Reading a minibinder's interface with a helicase, swap by swap

The starting design is a 94-residue helical minibinder that lays its fourth helix across the target, with a loop and its third helix touching the edges of the site. The target is a superfamily II DNA or RNA helicase from Prolixibacteraceae, or possibly one domain of it. Every structure and binding outcome here is computed, and none is measured.

Starting design: MDFKELEKLLKEQGLEGFIGYDEYSEEEREKAFKELEKDEEFKKLIKEAEELKKEVEEAKKKGDFQETIVKIVRLGLVLEAIIRQIIQKIKQNQ

Target: MKDDNGWEIVSTYSTKEAVDDGFLVKVDSKASEEAGIKFPVYLTRAAWDKYVEVPKGMEQLQNVSGRLWDVLYMFAFHARNVSSNFLQYDFISYLPDEGNWEPNEKLETPENRLNRLVTLKAVIQAQDFDDPSPAIFIMKPNED

Modelled complex:
Amino acid sequence: MKDDNGWEIVSTYSTKEAVDDGFLVKVDSKASEEAGIKFPVYLTRAAWDKYVEVPKGMEQLQNVSGRLWDVLYMFAFHARNVSSNFLQYDFISYLPDEGNWEPNEKLETPENRLNRLVTLKAVIQAQDFDDPSPAIFIMKPNED
Amino acid sequence: MDFKELEKLLKEQGLEGFIGYDEYSEEEREKAFKELEKDEEFKKLIKEAEELKKEVEEAKKKGDFQETIVKIVRLGLVLEAIIRQIIQKIKQNQ
């Protein structure tokens, strides 16, 4: 429980701090509501940057709102049947074939190397230390 | 669960205004509900909401905070699906 300075810290890294520091992206409530989610949704920066931000060169084929909707809709679909505060789910992400594959990604089919079957992890928990209301945190499976 | 019970549950869960639901009149919402009562998907959603409502209360009584949060999210997702079907039916009636 002590840091490198040798004194005991009872400290927490809040959701608000993570958003302020850029480690989490708070999803606009209009976007989450369109996907069927009234609760606040946060994506980790890593998940947002790869699966929501439009890859360079794909701006004429893709937009942020559509990519975000795919992430959120698939969560909402699978979460109706979740029995724990964790779930993993798959969705299809259109990504350039540039050798930037990650362990949570695989070809949907061998014929289309731009469609990746991506596994994400979602955690359902209190929004913050001082806010017990439910929130949803979506990330790559090995983040935390 | 009948229409009046559904509307009470929506208010309790803070969903009466979700995606503009309360912008439709009570008559429009109730008519849509009545028309959906025989739809198999809608019936499954209503039953699921009833079960989850009970599960939320059971989890609260056990003091299982994490289970309670998970069940609240599941209930909310089901109720949101119900609202969407009602609104879709209202729009079809227009």

On the binder's fourth helix, Ile69, Ile72 and Val73 cover a largely nonpolar target patch around Phe39, Ile124 and Pro134, and Leu77 rests on target Ala79 and Arg80. Binder Arg74, Glu80 and Arg84 form hydrogen bonds to the target's backbone. In the binder's loop, Leu15 and Phe18 lie against target Lys38. Each variant is built on the best design so far, the incumbent, and compared with it. Swaps always refer to binder positions.

Is the interaction likely to be reinforced by Q13A with V73F? No, it is likely undermined. Ala13 gives up a faint contact with target Lys38. Phe73 keeps valine's partners and also reaches target Phe75, Ala79 and Ile136, but the wider contact does not make this pair an improvement.

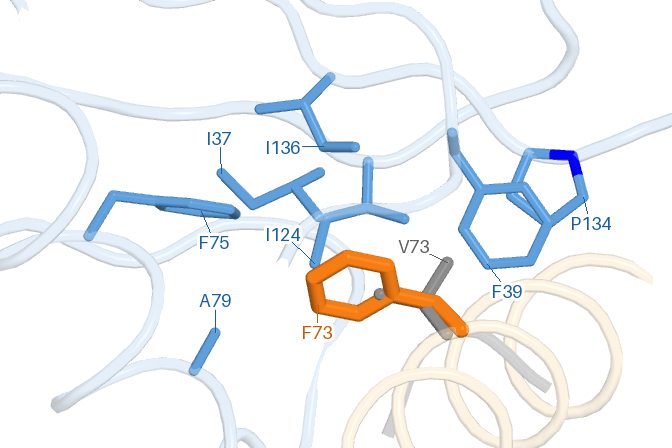
V73F among target Phe39, Phe75, Ile124 and Pro134, with the old side chain gray, the new one orange and target residues blue. In every panel, a dashed line is a polar contact in that particular model; a bond that most other predictions lack is treated as absent in the text.

Does V73F alone do anything to binding? Yes, it is predicted to weaken it. The variant cannot be placed reliably on the target. Valine sits against target Phe39, Ile124 and Pro134, in a space that may be too tight for an aromatic ring.

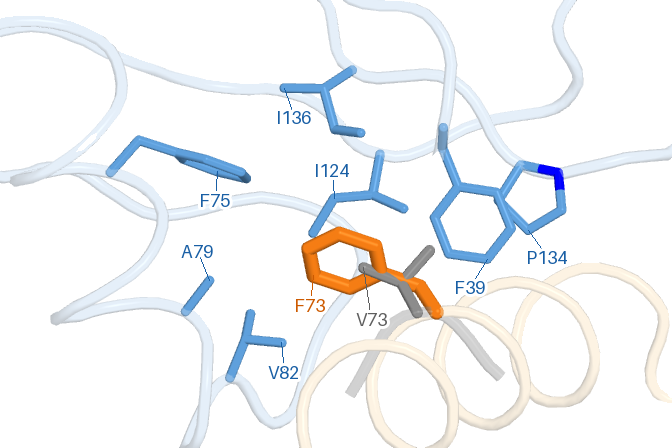
V73F with target Phe39, Phe75, Val82 and Ile124.

Does I69K with R74I cost us anything in binding? Yes, a great deal of predicted binding is lost. No dependable pose emerges. The pair puts a charge where isoleucine meets target Gln125, Ala126 and Pro134, and removes arginine's hydrogen bonds to the backbone of target Arg80 and Val82. Either swap could be responsible.

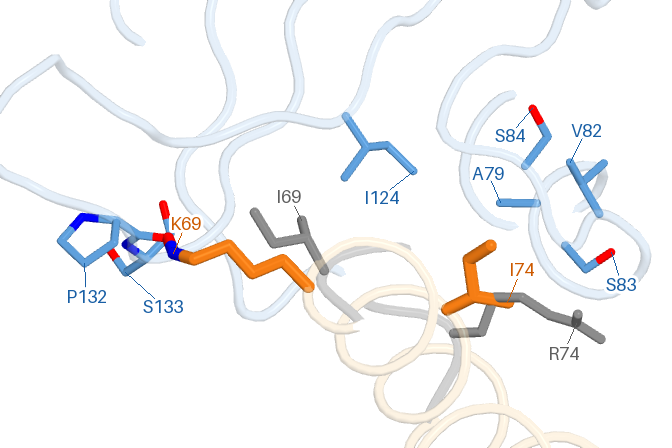
I69K and R74I with target Ala79, Val82, Ile124 and Pro132.

Would the I72Y variant be preferred over the incumbent? No, the incumbent is predicted to bind far better. Isoleucine lies against target Phe39 and Pro134, whereas the variant's placement is uncertain. A rigid ring tipped with a polar hydroxyl plausibly suits this greasy patch poorly.

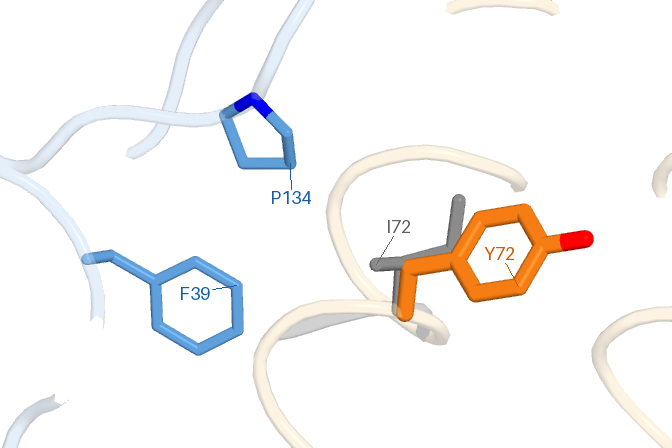
I72Y laid onto the earlier design's pose, beside target Phe39 and Pro134.

Would you expect E80W to destabilise the complex? Yes, the complex is likely destabilised. Glutamate accepts hydrogen bonds from the backbone of target Ile37 and Lys38, a role tryptophan's side chain cannot fill. Its bulk may also fit this loop badly, though there is no trustworthy pose to check.

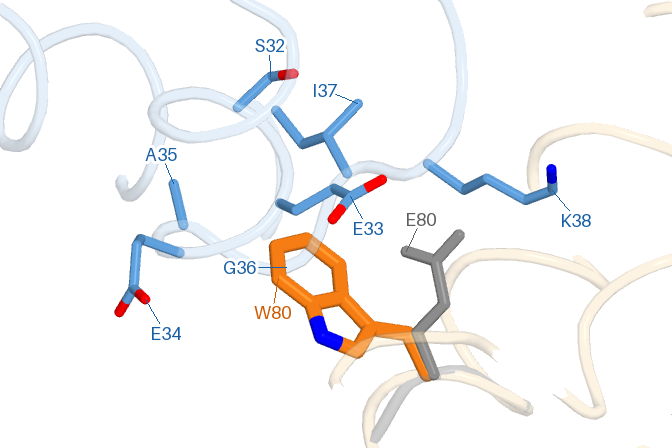
E80W laid onto the earlier design's pose, along target Ser32 to Lys38.

Is E48W deleterious to binding? No, it is predicted to be neutral. On the binder's third helix, a salt bridge to target Arg80 gives way to tryptophan resting against target Arg80 and Asn81, while binder Leu77 loses touch with that arginine. The new packing may offset the losses. A tie leaves the incumbent in place.

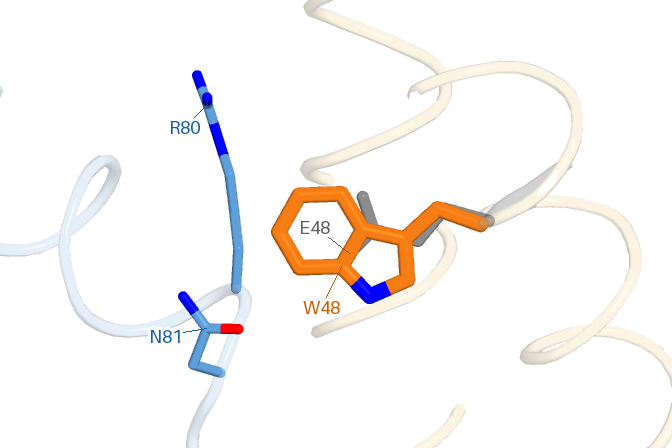
E48W beside target Arg80 and Asn81.

Is the interaction likely to be reinforced by R74F? No, it is likely undermined. Arginine's hydrogen bonds to the backbone of target Arg80 and Val82 disappear, and the binder sits differently, with Phe74 only grazing target Pro132. Because the whole pose moves, the loss is hard to pin on a particular contact.

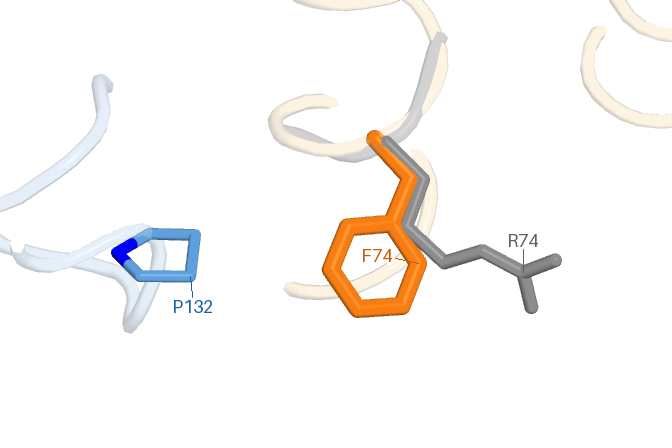
R74F near target Pro132, with the old binder laid onto the new pose.

Does L45M with R74E do anything to binding at all? Not really, predicted binding is about the same. Position 45 loses its slight contact with target Arg80, and Glu74 finds no lasting partner in an altered pose. The contacts do not explain the tie, but it cautions against calling binder Arg74 indispensable. Neither swap is kept.

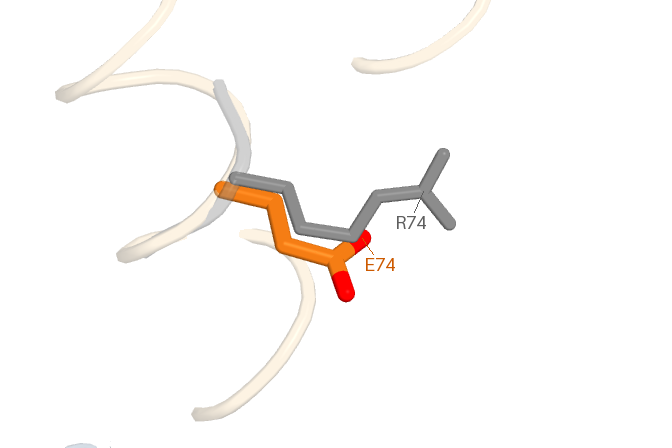
R74E with the old binder laid onto the new pose and no target residue near enough to draw.

Does L15D cost us anything in binding? No, it brings a large predicted gain, and this variant becomes the incumbent. Leucine leans on target Lys38, while aspartate has no settled contact in this model. Elsewhere, binder Val70 reaches target Ile124, and binder Phe18 leaves target Glu33 and Gly36. Binder Glu80 now meets target Gly36 and loses its hydrogen bond to target Ile37. A negative charge may suit the lysine's neighbourhood, but these contacts do not account for so large a gain.

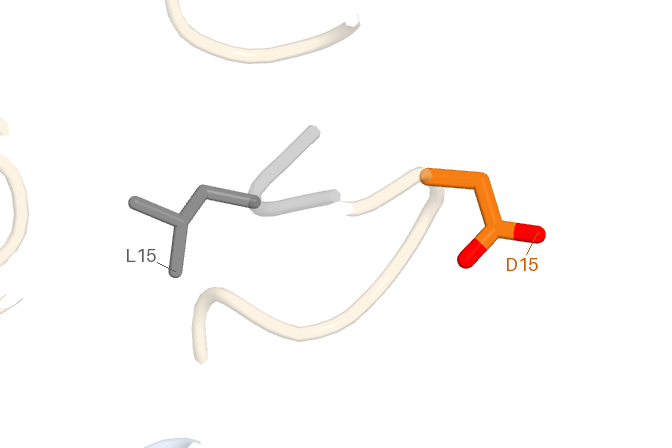
L15D with the old binder laid onto the new pose and no target residue within drawing range.

Would the E80K variant be preferred over this incumbent? No, the incumbent is expected to bind better. Glutamate touches target Gly36, whereas lysine holds on to nothing and the binder shifts. A positive charge may be unwelcome near target Lys38.

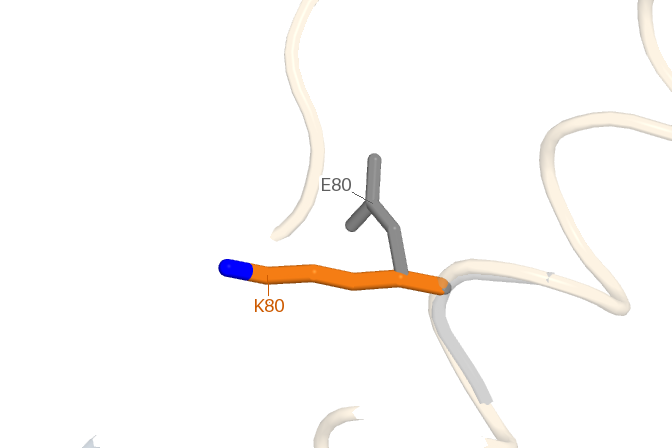
E80K with the old binder laid onto the new pose and no target residue close enough to show.

Would you expect V70A with I72M to destabilise the complex? Yes, it is likely destabilised. Ala70 keeps target Asn85 but loses Ser84 and Ile124, and Met72 keeps target Pro134 but loses Phe39. Binder Glu48 and Gln66 also lose contacts, while binder Leu77 and Ala81 gain some. Thinner packing on the nonpolar patch is a reasonable explanation, though the swaps' effects cannot be separated.

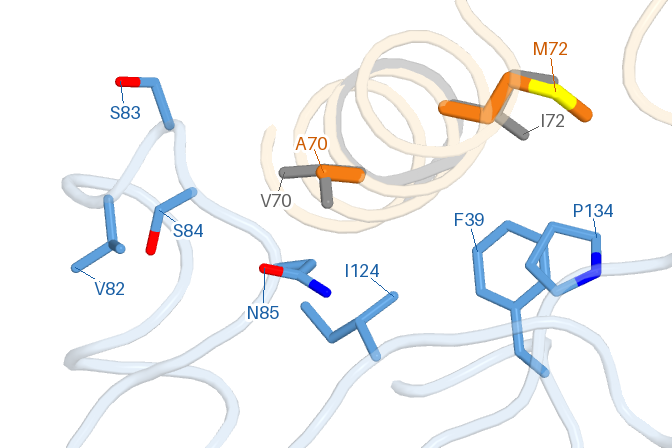
V70A and I72M with target Phe39, Ser84, Asn85, Ile124 and Pro134.

Is F18M with V78T deleterious to binding? No, it is predicted to be advantageous, and both swaps join L15D in the incumbent. Where phenylalanine touches only target Lys38, flexible methionine also lies along target Glu33 and Gly36. Thr78, like valine before it, just brushes target Arg80. Binder Ala81 gains contact with that arginine, while binder Glu48 loses its salt bridge and binder Arg84 its hydrogen bond to target Glu33. A closer loop fit may help, but neither swap is tested alone.

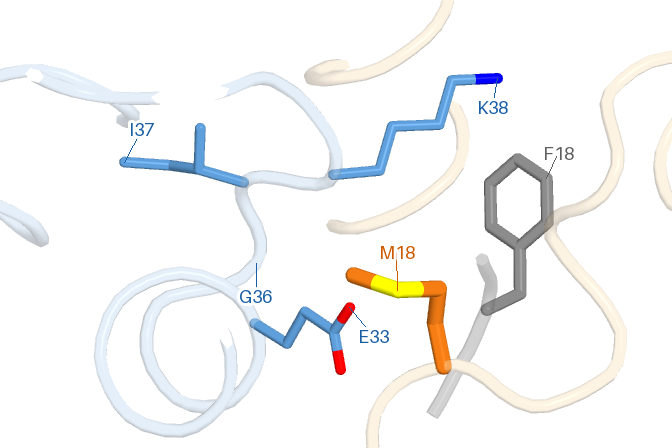
F18M beside target Glu33, Gly36, Ile37 and Lys38.

Is the interaction likely to be reinforced by L77M with R84K? No, it is likely undermined severely. Met77 trades target Ala79 for Phe39. Lys84 loses arginine's hydrogen bond to the backbone of target Glu34 and only skims target Ala35 and Gly36. Binder Ile19 and Ala81 lose contacts too, although the Glu48 salt bridge returns. The altered packing, lysine's shorter reach or both could be to blame.

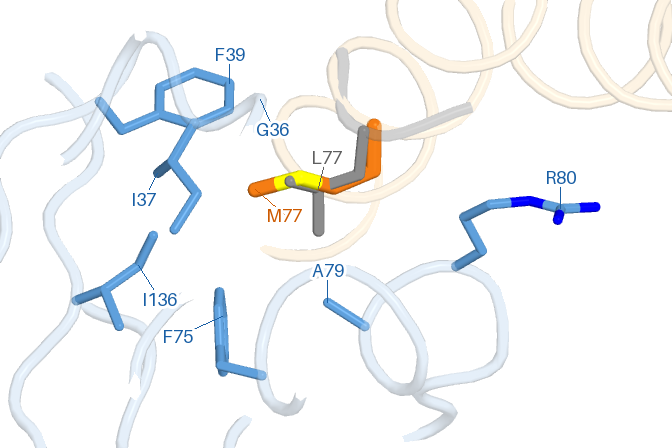
L77M among target Ile37, Phe39, Ala79 and Arg80.

Does L77Y do anything to binding? Yes, it is predicted to weaken it greatly. Leucine nestles among target Ile37, Ala76, Ala79 and Arg80, and the variant has no convincing placement. Tyrosine is probably too long or too polar for that space.

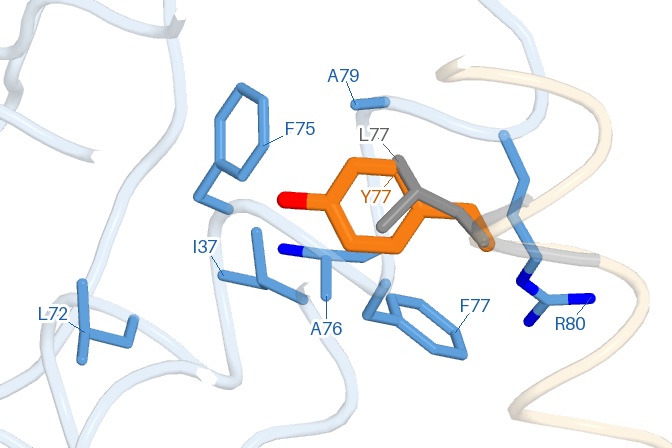
L77Y laid onto the earlier design's pose, among target Ile37, Ala76, Ala79 and Arg80.

Does M18Y cost us anything in binding? Yes, predicted binding drops. Tyrosine adds hydrogen bonds to the backbone of target Glu33 and Gly36 but gives up methionine's contact with target Lys38, and binder Ile19 parts from target Glu34. New hydrogen bonds must replace bonds to water, so they may not repay the lost packing.

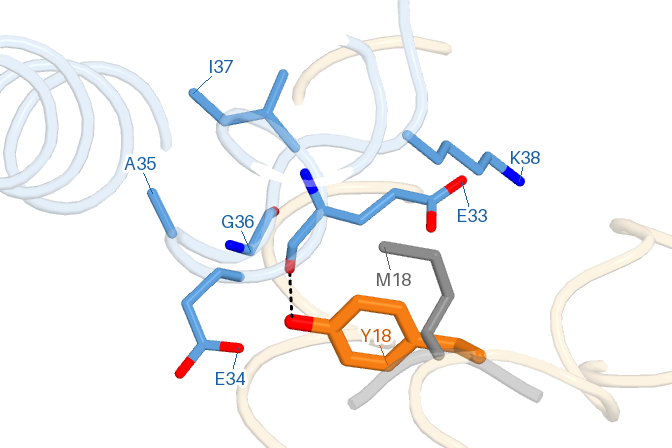
M18Y along target Glu33 to Lys38.

Would the T78K variant be preferred for engaging the target? No, the incumbent binds better in the prediction. Threonine makes only glancing contact with target Arg80, while lysine forms a hydrogen bond to target Asn81. That does not explain the loss, though a positive charge close to the target's arginine might.

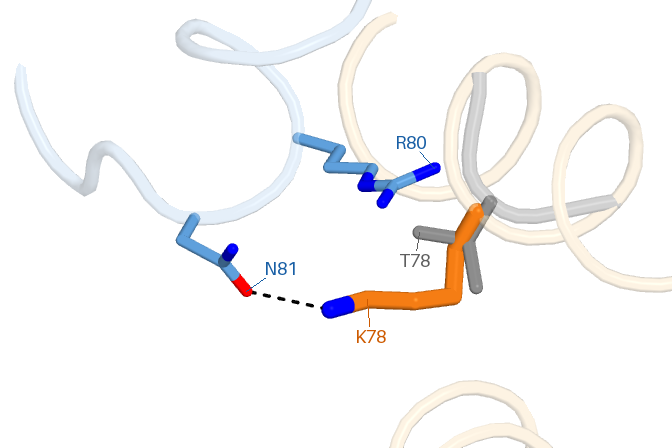
T78K beside target Arg80 and Asn81.

Would you expect I72W to destabilise the complex? Yes, the complex is likely less stable. Tryptophan touches target Phe39 and Pro134 just as isoleucine does, so the difference may lie in how well the shapes match. The smaller tyrosine costs more against its own incumbent, which suggests that size is only part of the matter.

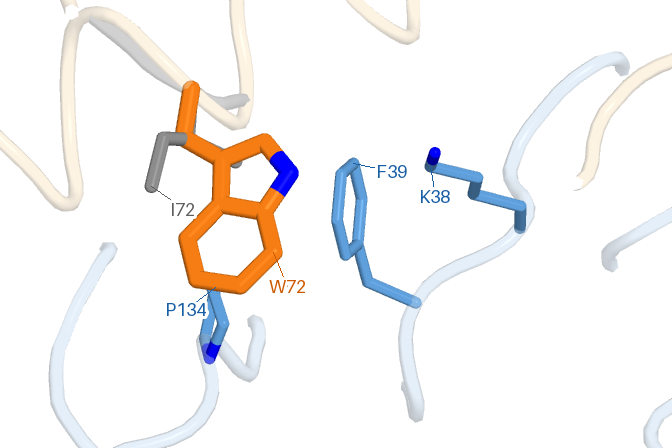
I72W with target Lys38, Phe39 and Pro134.

Is F65L with V70H deleterious to binding? No, the computed effect is neutral, and the incumbent stays. Leu65 keeps target Pro132 but loses Ala126. His70 retains valine's contacts with target Ser84 and Asn85, adds Ser83, and forms hydrogen bonds to the backbone of target Val82 and Ser84. Meanwhile binder Arg74 loses its own bond to target Val82 and its packing against target Arg80 and Asn81, so gains and losses may cancel.

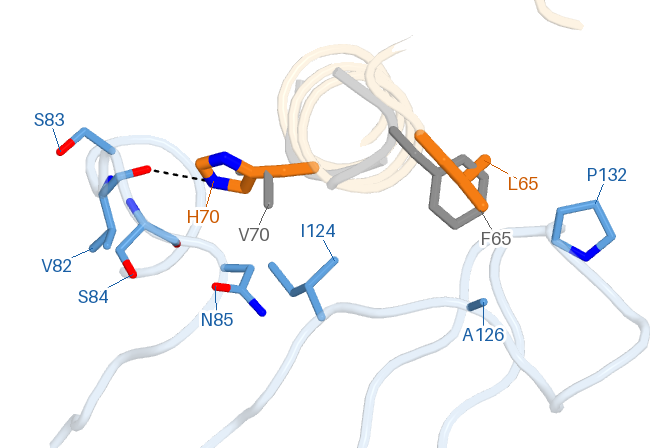
V70H and F65L with target Val82 to Asn85, Ala126 and Pro132.

The best design overall carries L15D, F18M and V78T, and is predicted to bind far better than the start.

Final design: MDFKELEKLLKEQGDEGMIGYDEYSEEEREKAFKELEKDEEFKKLIKEAEELKKEVEEAKKKGDFQETIVKIVRLGLTLEAIIRQIIQKIKQNQ

Its interface is modelled with confidence. Here binder Asp15 does form a salt bridge with target Lys38, and the backbone of binder Gln13 accepts a hydrogen bond from the same lysine. This supports a charge-based reading of L15D without proving it.

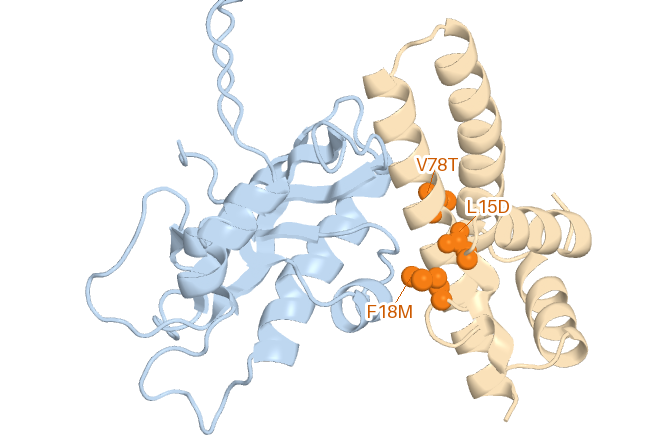
The whole final complex, with the target pale blue, the binder pale orange and side chains that differ from the start as orange spheres.

The predictions favor a binder that covers the target's Phe39, Ile124 and Pro134 patch and its surroundings with branched aliphatic side chains. The evidence is clearest for binder Ile72, Val73 and Leu77, where every aromatic replacement tried does worse. Binder Ile69 and Val70 extend that surface, and Arg84 reaches the backbone of target Glu34, but these are changed only in pairs.

Around target Glu33 to Lys38, the predictions favor aspartate at binder position 15, glutamate at 80 and flexible methionine at 18, the last in company with threonine at 78. Binder position 48 is more forgiving, as are 65 and 70 when changed together to leucine and histidine, and the evidence at 74 is mixed. The things to avoid are aromatic bulk in the middle of the binding helix, lysine at binder positions 78 or 80 near the target's positive charges, and trading the loop's packing for extra hydrogen bonds.